Designing a nanobody against an archaeal hydrolase

The starting design is a 118-residue nanobody that has no clearly defined placement on its target, an archaeal L-2-amino-thiazoline-4-carboxylic acid hydrolase. All structures here are computed models, and the binding outcomes are predicted from them rather than measured.

Target sequence: MVESMFDGVRRSYDLLILYVMKVIEQLGTDKALELLEDASKRQGVITAREMKRKLPDGLSTLDTGAEVYRRFMMDAGAEIKIHKRDETSVTFIIERCPFFESFLDVGVDCGMFLNGLCSNLTLPSIQATLNEFDSDLRVETVLTRESAEEFCLERVYMDI

Starting nanobody: QVQLVESGGGLVRPGGSLRLSCAASGSISDDIVYGWYRQAPGKQRELVARILEDGTTSYADSVKGRFTISRDNAKNAVYLQMNSLKPEDTAVYYCNALDTTFTPRDYWGQGTQVTVSS

This is the structural model for those sequences.
Amino acid sequence: MVESMFDGVRRSYDLLILYVMKVIEQLGTDKALELLEDASKRQGVITAREMKRKLPDGLSTLDTGAEVYRRFMMDAGAEIKIHKRDETSVTFIIERCPFFESFLDVGVDCGMFLNGLCSNLTLPSIQATLNEFDSDLRVETVLTRESAEEFCLERVYMDI
Amino acid sequence: QVQLVESGGGLVRPGGSLRLSCAASGSISDDIVYGWYRQAPGKQRELVARILEDGTTSYADSVKGRFTISRDNAKNAVYLQMNSLKPEDTAVYYCNALDTTFTPRDYWGQGTQVTVSS
């Protein structure tokens, strides 16, 4: 179940990354990323509509943000755990990630051009989803893995 | 601001052992994450091992079972015990510190040479 979901997401993002690379080739990086960001914002609204029907009642604003992040990643088959929590933030450790493995599949060097996988492909969607719950919620990458066998740290926090 | 100074590099025969040390000084937060990286001639710098503030570790597959990262928070030090060394372990080894308290900030040492050769 989780492995099948993981592979399905990974293969879907293989196509997305290849498509984005074609758009970069035709329109340049800045325009391609602008279009991707716009699409991701629309996806975030769609995802938030679904999650609003499913989230438990009575969560604090921070816990709502953490649950949105958790569901987004778990639904993709990623392996995540809470690493650290304080009054204004929750930091997740991401062990296995289908989005990172998609870059490996297509052989894309996401160094200088993309500044990391999640900041251009997944974080805009997660941020857009968070915005539908509370405008003070933010998501950011704390530590980006350098290989599939390592982990990432990502943080949901309140901008106050 | 964090400064990192590596030591313990040197020349060793295949199958031998070395212990690298890294001393951190300056404004060391409780949320600091340490890592060891290495760079062989003509290759990109790669992560070898990482240790989080709570002791959680990760290792590159090429060193699992042979290398052990550890930290001593009282001394602000991080160590890399390297056993069963191979010629492909030859590289400059760099200590890295990531301060995760706020906006993440990286700090790097100057590197120490490890040479595994007959």

Residues are numbered sequentially along each chain, not by an antibody scheme. CDR1, CDR2 and CDR3 are the binder's variable loops.

1. Does p.Thr100Leu/p.Phe102Tyr strengthen the binder's hold on the target? No, predicted binding is weaker than in the starting design, which remains the running best. These CDR3 swaps replace a small polar side chain with a larger hydrophobic one and add a hydroxyl to a ring. Neither design can be placed reliably, so contacts cannot explain the loss.

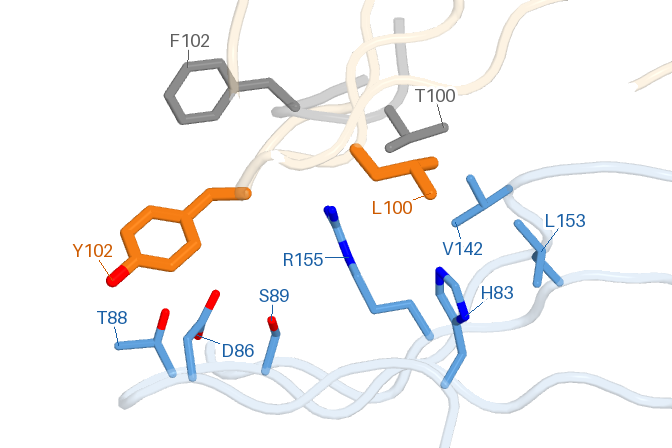
The p.Thr100Leu/p.Phe102Tyr swaps, with old side chains gray, new ones orange and target residues, including His83, Val142 and Arg155, blue. Each close-up shows one of several predicted models, with close polar atoms joined by dashes; only those that persist from model to model count as bonds in the text.

2. Does p.Ser58Ala/p.Thr103Pro bind more tightly or more loosely than the running best? More tightly, the models predict, and both swaps are carried forward. The binder now takes a defined position, with Ala58 in CDR2 resting against target Glu150 and Phe151. Shedding a hydroxyl may suit that aromatic neighbor. Pro103 makes no lasting target contact but could stiffen CDR3, so neither swap earns sole credit.

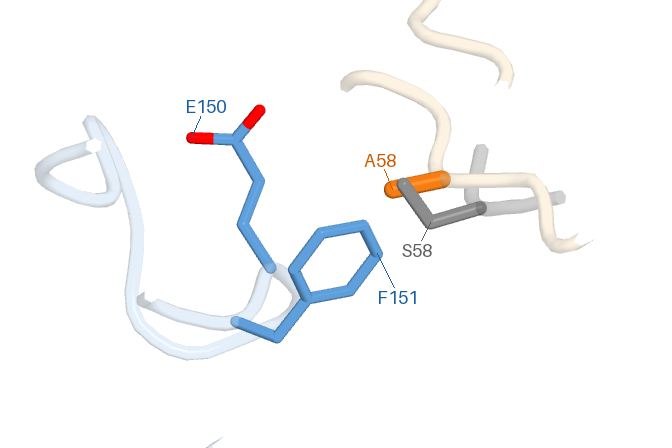
The p.Ser58Ala swap beside target Glu150 and Phe151.

3. Is p.Thr56Arg/p.Thr101Asn beneficial, detrimental or neutral? Detrimental, by prediction, and it is set aside. In the running best, CDR2's Thr56 grazes target Ile93 and Phe151, while CDR3's Thr101 just reaches target Arg155. The variant has no dependable placement, and such faint original contacts do not explain why.

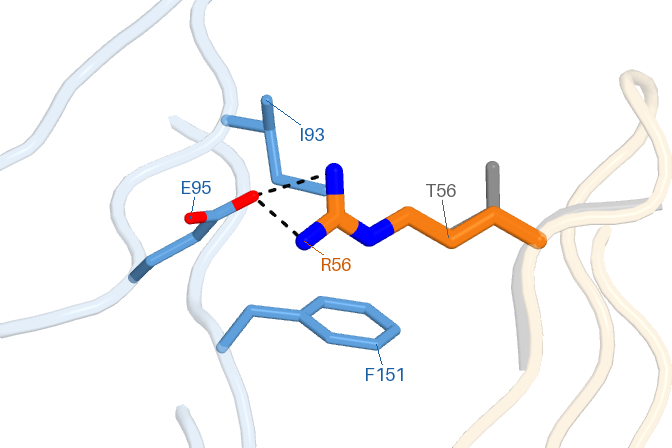
The p.Thr56Arg swap with target Ile93, Glu95 and Phe151.

4. Is the binder improved by p.Asp31Asn/p.Thr56Arg? It appears not; predicted binding is far worse. Asp31 in CDR1 forms a salt bridge with target Lys84, and asparagine offers a similar shape without the charge. Losing that attraction may be why the binder's position becomes uncertain, although Arg56 is also present and could contribute.

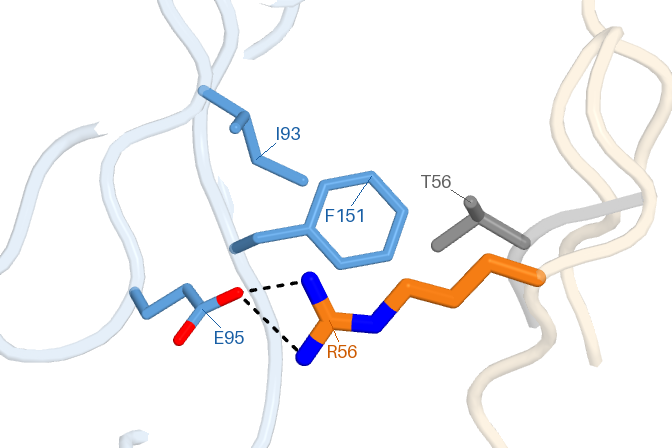
Target Ile93, Glu95 and Phe151 around the p.Thr56Arg swap.

5. How does p.Leu52Phe/p.Glu53His/p.Pro104Lys change affinity? It is expected to lower it sharply. In CDR2, Leu52 nestles among target His83, Phe151 and Leu153, while its neighbor Glu53 hydrogen-bonds to His83 and pairs with target Lys84. CDR3's Pro104 leans on target Val142. The variant finds no convincing fit, plausibly because a ring crowds the leucine's space and histidine cannot supply the negative charge.

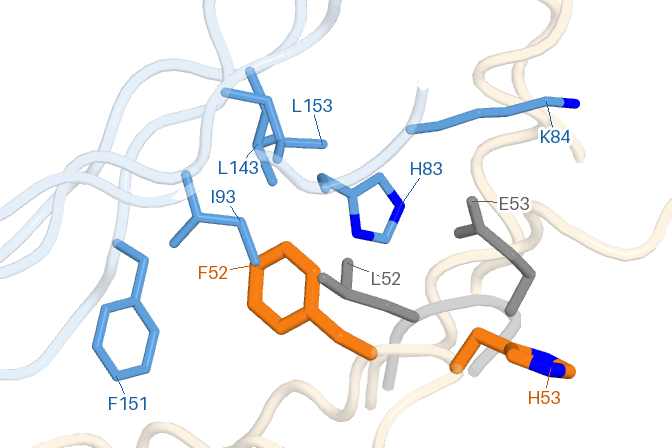
The p.Leu52Phe/p.Glu53His swaps near target His83, Lys84, Phe151 and Leu153.

6. Does p.Phe102Leu/p.Pro104Gly strengthen the hold? No, predicted binding stays roughly where it was, and the running best stands. Binder Phe102 lies against target Glu140 and Tyr157, and binder Pro104 against target Val142. Neither replacement keeps a steady contact, and framework Leu47 loses its backbone hydrogen bond to target Glu146. These interactions therefore seem dispensable here.

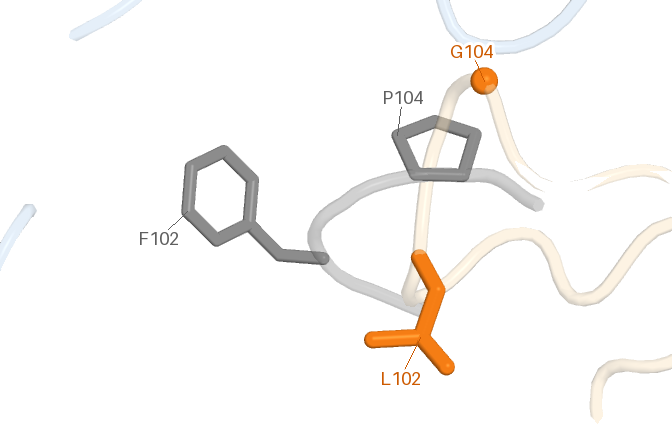
The p.Phe102Leu/p.Pro104Gly swaps, with the old binder overlaid on the new pose and no target residue close enough to draw.

7. Does p.Asp31Gly/p.Leu98Val/p.Pro104Phe bind more tightly or more loosely? Far more loosely, according to the models, which leave its placement unresolved. Glycine removes the acid that pairs with target Lys84. In CDR3, valine shortens a side chain that reaches target Val142 and Leu143, and phenylalanine adds bulk beside Val142. Any of these could be responsible.

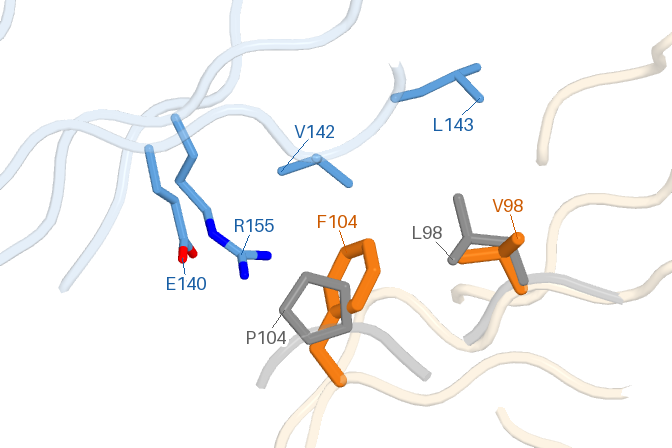
The p.Leu98Val/p.Pro104Phe swaps overlaid on the earlier pose, with target Glu140, Val142, Leu143 and Arg155.

8. Which label fits p.Thr101Asn/p.Pro104Ser: beneficial, detrimental or neutral? Beneficial, as computed, making this the running best. Binder Asn101 still only brushes target Arg155, and Ser104 gives up proline's contact with target Val142. Binder Pro103 takes over that contact, and framework Tyr37 gains a hydrogen bond to target Glu146. Meanwhile, binder Leu47, Leu98 and Phe102 lose contacts with target Glu146, Leu143 and Glu140, respectively. The benefit may come from CDR3 settling differently.

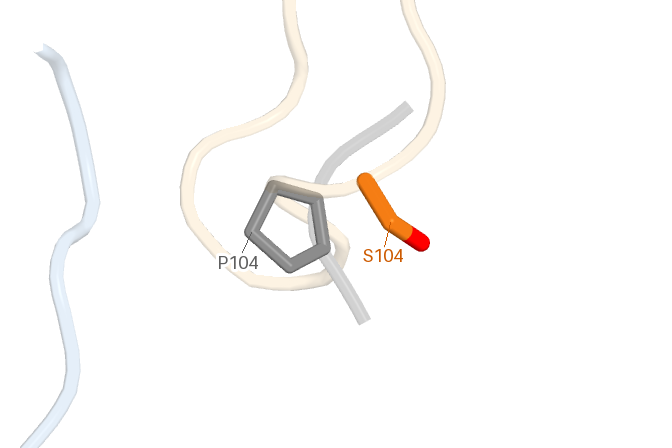
The p.Pro104Ser swap, with the old binder overlaid on the new pose and no target residue within drawing range.

9. Is the binder improved by p.Asp31Ser/p.Leu52Arg/p.Asn101Leu? It appears not; modeled binding worsens greatly, and no reliable arrangement emerges. Serine cannot keep the salt bridge to target Lys84, and arginine brings a charge into the largely hydrophobic site formed by target His83, Phe151 and Leu153. Both seem likelier causes than replacing binder Asn101, which only skims target Arg155.

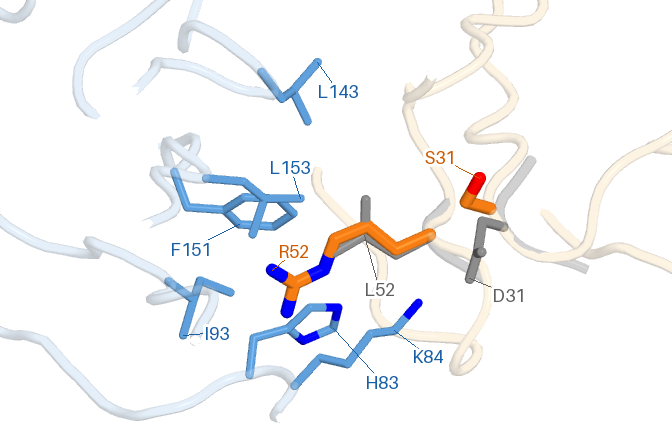
The p.Asp31Ser/p.Leu52Arg swaps overlaid on the earlier pose, near target His83, Lys84, Phe151 and Leu153.

10. What does p.Leu52Asp/p.Glu53Gln/p.Thr57Val do to affinity? Predicted affinity falls steeply, and the binder's position is again uncertain. Aspartate is probably costly to bury where leucine meets target Phe151 and Leu153. Glutamine can still form hydrogen bonds but has no charge to offer target Lys84. Binder Thr57 makes only glancing contact with Phe151, and its share of the loss is unknown.

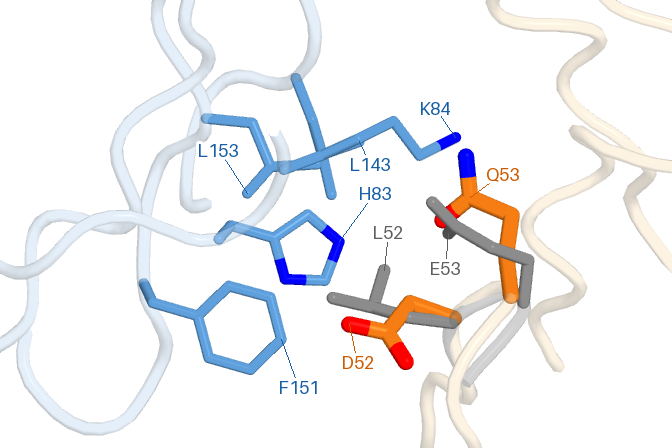
The p.Leu52Asp/p.Glu53Gln swaps overlaid on the earlier pose, beside target His83, Lys84, Phe151 and Leu153.

11. Does p.Asp54Asn/p.Thr56Arg/p.Phe102Arg strengthen the hold? Yes, predicted binding strengthens, and all three swaps are kept. Binder Arg56 preserves threonine's contact with target Phe151 and adds a salt bridge to target Glu95. Binder position 54 still just touches target His83, and 102 remains without a steady partner. Elsewhere, binder Leu98 settles onto target Val142 and Leu143, and Leu47 replaces Tyr37 as the framework's link to target Glu146. The salt bridge is a plausible benefit, but Arg56 also appears in the weaker variants 3 and 4, so the accompanying residues seem to matter.

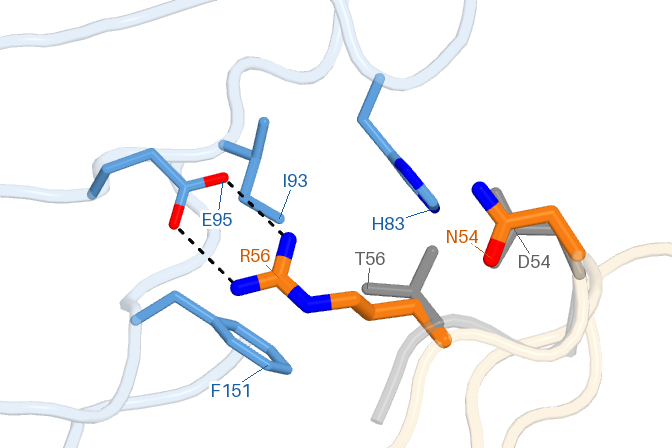
The p.Asp54Asn/p.Thr56Arg swaps with target His83, Ile93, Glu95 and Phe151.

12. Is binding tighter or looser with p.Arg56Val/p.Ala58Val? Much looser, by prediction, with no well-defined complex. Valine at 56 has neither the reach nor the charge to pair with target Glu95. At 58, its branched side chain may be too bulky where alanine fits against target Phe151.

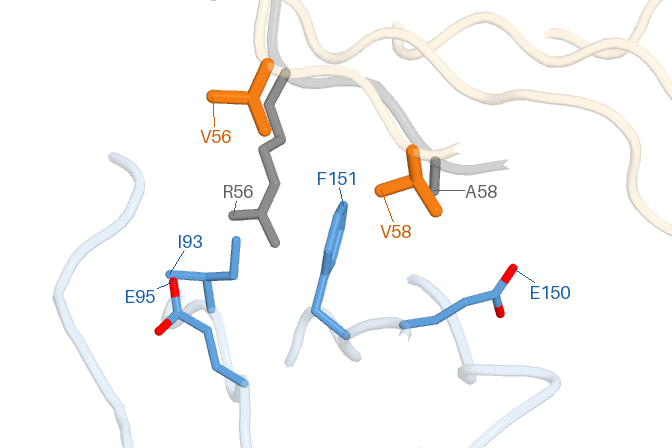
The p.Arg56Val/p.Ala58Val swaps beside target Ile93, Glu95, Glu150 and Phe151.

13. Is p.Glu53Asp/p.Leu98Tyr/p.Asn101Ser beneficial, detrimental or neutral? Detrimental, the models suggest. The binder's shorter Asp53 keeps the polar links to target His83 and Lys84 but no longer presses against His83. Binder Tyr98 retains leucine's contacts and hydrogen-bonds to the backbone of target Val142. The backbone bond to target Arg155 shifts from binder position 101 to Thr100, which loses its bond to Lys84. Binder Arg50 gains a salt bridge to target Glu146, so this mix of gains and losses gives no clear cause.

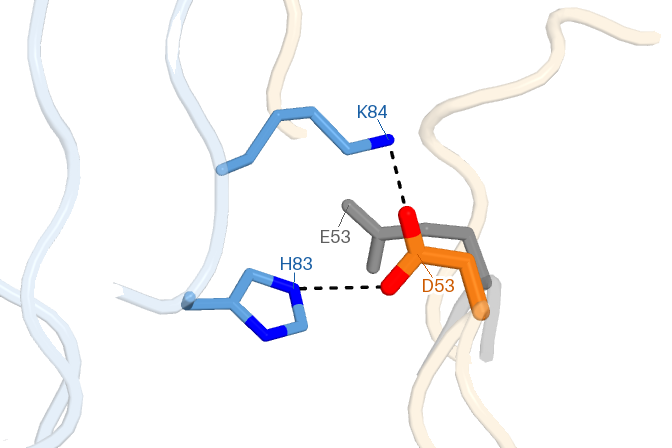
The p.Glu53Asp swap with target His83 and Lys84.

14. Is the binder improved by p.Leu52Phe/p.Thr100Leu? It appears not; computed binding is far weaker and the placement becomes doubtful. Phenylalanine may overfill the space between target His83 and Phe151. Binder Thr100 touches target Val142 and hydrogen-bonds to target Lys84, a bond leucine's side chain cannot make. Each swap appears in an earlier weaker variant, though never alone.

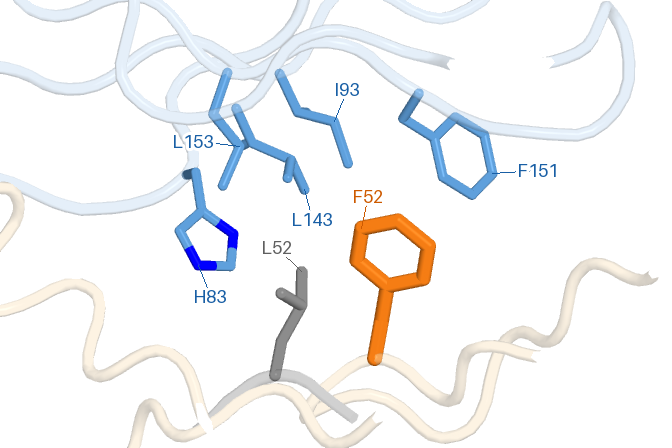
The p.Leu52Phe swap among target His83, Leu143, Phe151 and Leu153.

15. How does p.Asp31Ser/p.Arg50Tyr change affinity? It is predicted to lower it greatly, leaving no trustworthy fit. Serine again removes a charged partner for target Lys84. In CDR2, Arg50 lies along target Leu143 and hydrogen-bonds to the backbone of target Thr144, a combination that a rigid tyrosine ring may struggle to reproduce.

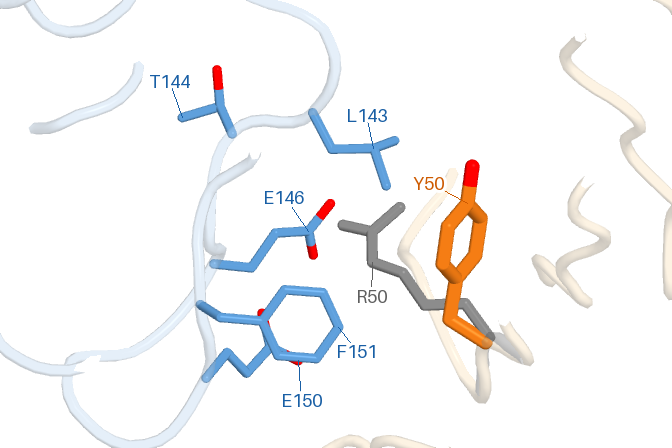
The p.Arg50Tyr swap overlaid on the earlier pose, near target Leu143, Thr144, Glu146 and Phe151.

16. Does p.Val33Ala/p.Tyr34Trp/p.Asp106Gln strengthen the hold? Yes, in the models it does, and it becomes the running best. None of the new side chains steadily touches the target, and of the old ones only Val33 grazes target Leu143. Elsewhere, binder Asn54 and Arg56 close in on target His83 and Ile93, respectively, and binder Asn101 gains a hydrogen bond to target Lys84. These CDR1 and CDR3 swaps may act indirectly, by adjusting how the loops sit.

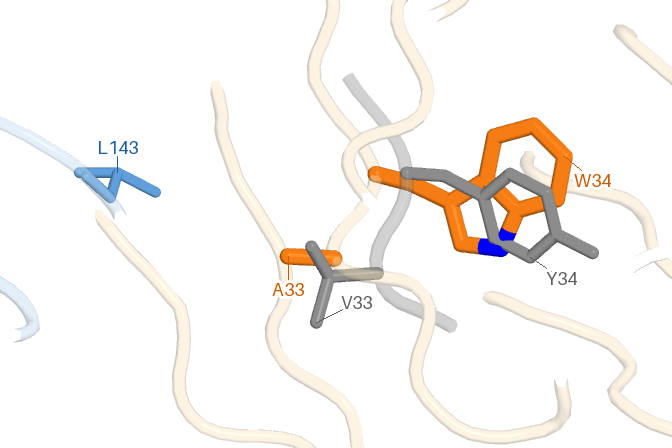
The p.Val33Ala/p.Tyr34Trp swaps with target Leu143.

17. Does p.Asn54Arg/p.Arg56Glu/p.Pro103Gly bind more tightly or more loosely? Far more loosely, the prediction says. Binder Glu56 still meets target Ile93 but loses target Phe151 and the salt bridge to Glu95, which it may now repel. Binder Gly103 gives up proline's contacts with target Glu140 and Val142 and may loosen CDR3. Gains such as a hydrogen bond from binder Arg54 to the backbone of target His83 apparently cannot compensate.

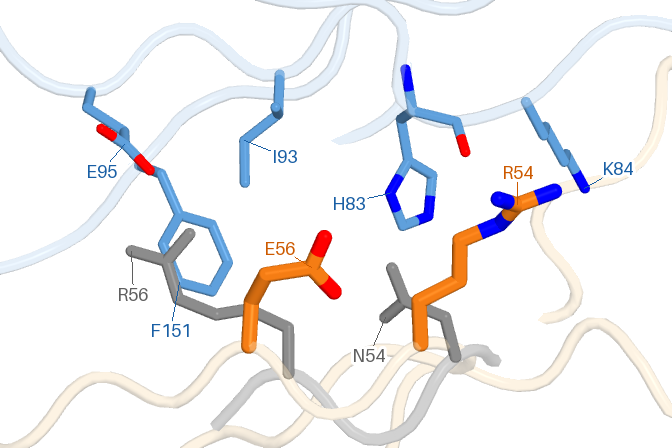
The p.Asn54Arg/p.Arg56Glu swaps near target His83, Ile93, Glu95 and Phe151.

The overall best is variant 16, carrying p.Val33Ala/p.Tyr34Trp/p.Asp54Asn/p.Thr56Arg/p.Ser58Ala/p.Thr101Asn/p.Phe102Arg/p.Thr103Pro/p.Pro104Ser/p.Asp106Gln. It is predicted to bind far better than the starting design, with moderate confidence in the modeled interface.

Final nanobody: QVQLVESGGGLVRPGGSLRLSCAASGSISDDIAWGWYRQAPGKQRELVARILENGRTAYADSVKGRFTISRDNAKNAVYLQMNSLKPEDTAVYYCNALDTNRPSRQYWGQGTQVTVSS

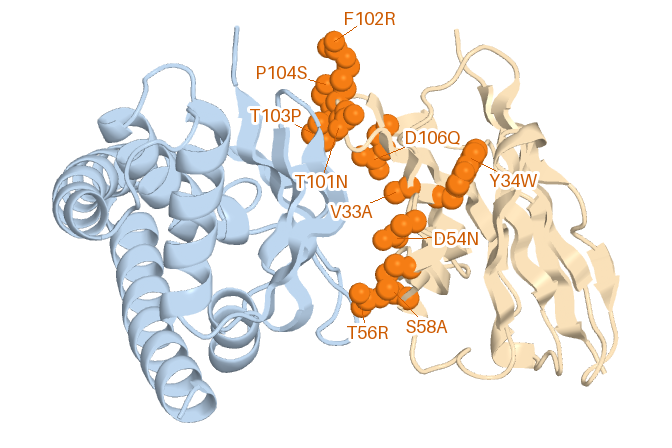
The whole final complex, with the target pale blue, the binder pale orange and side chains that differ from the start as orange spheres.

What does this target want from a binder? The predictions favor close hydrophobic packing on its strands and the Phe151 loop, flanked by complementary charges. Because the swaps come in groups, each position's role is an inference. Target Lys84 is best served by acids at binder positions 31 and 53, supported by hydrogen bonds from Thr100 and Asn101. In CDR2, the models favor a medium hydrophobic Leu52, a small Ala58 and long arginines at 50 and 56, all against target Phe151, with Arg56 also pairing with target Glu95. In CDR3, Leu98 and Pro103 cover the surface around target Val142.

The predictions argue against removing the acids that face Lys84, placing a ring or a charge at binder position 52, enlarging 58, or giving up either arginine. They are more tolerant at 102 and 104, where the best design has no steady target contact.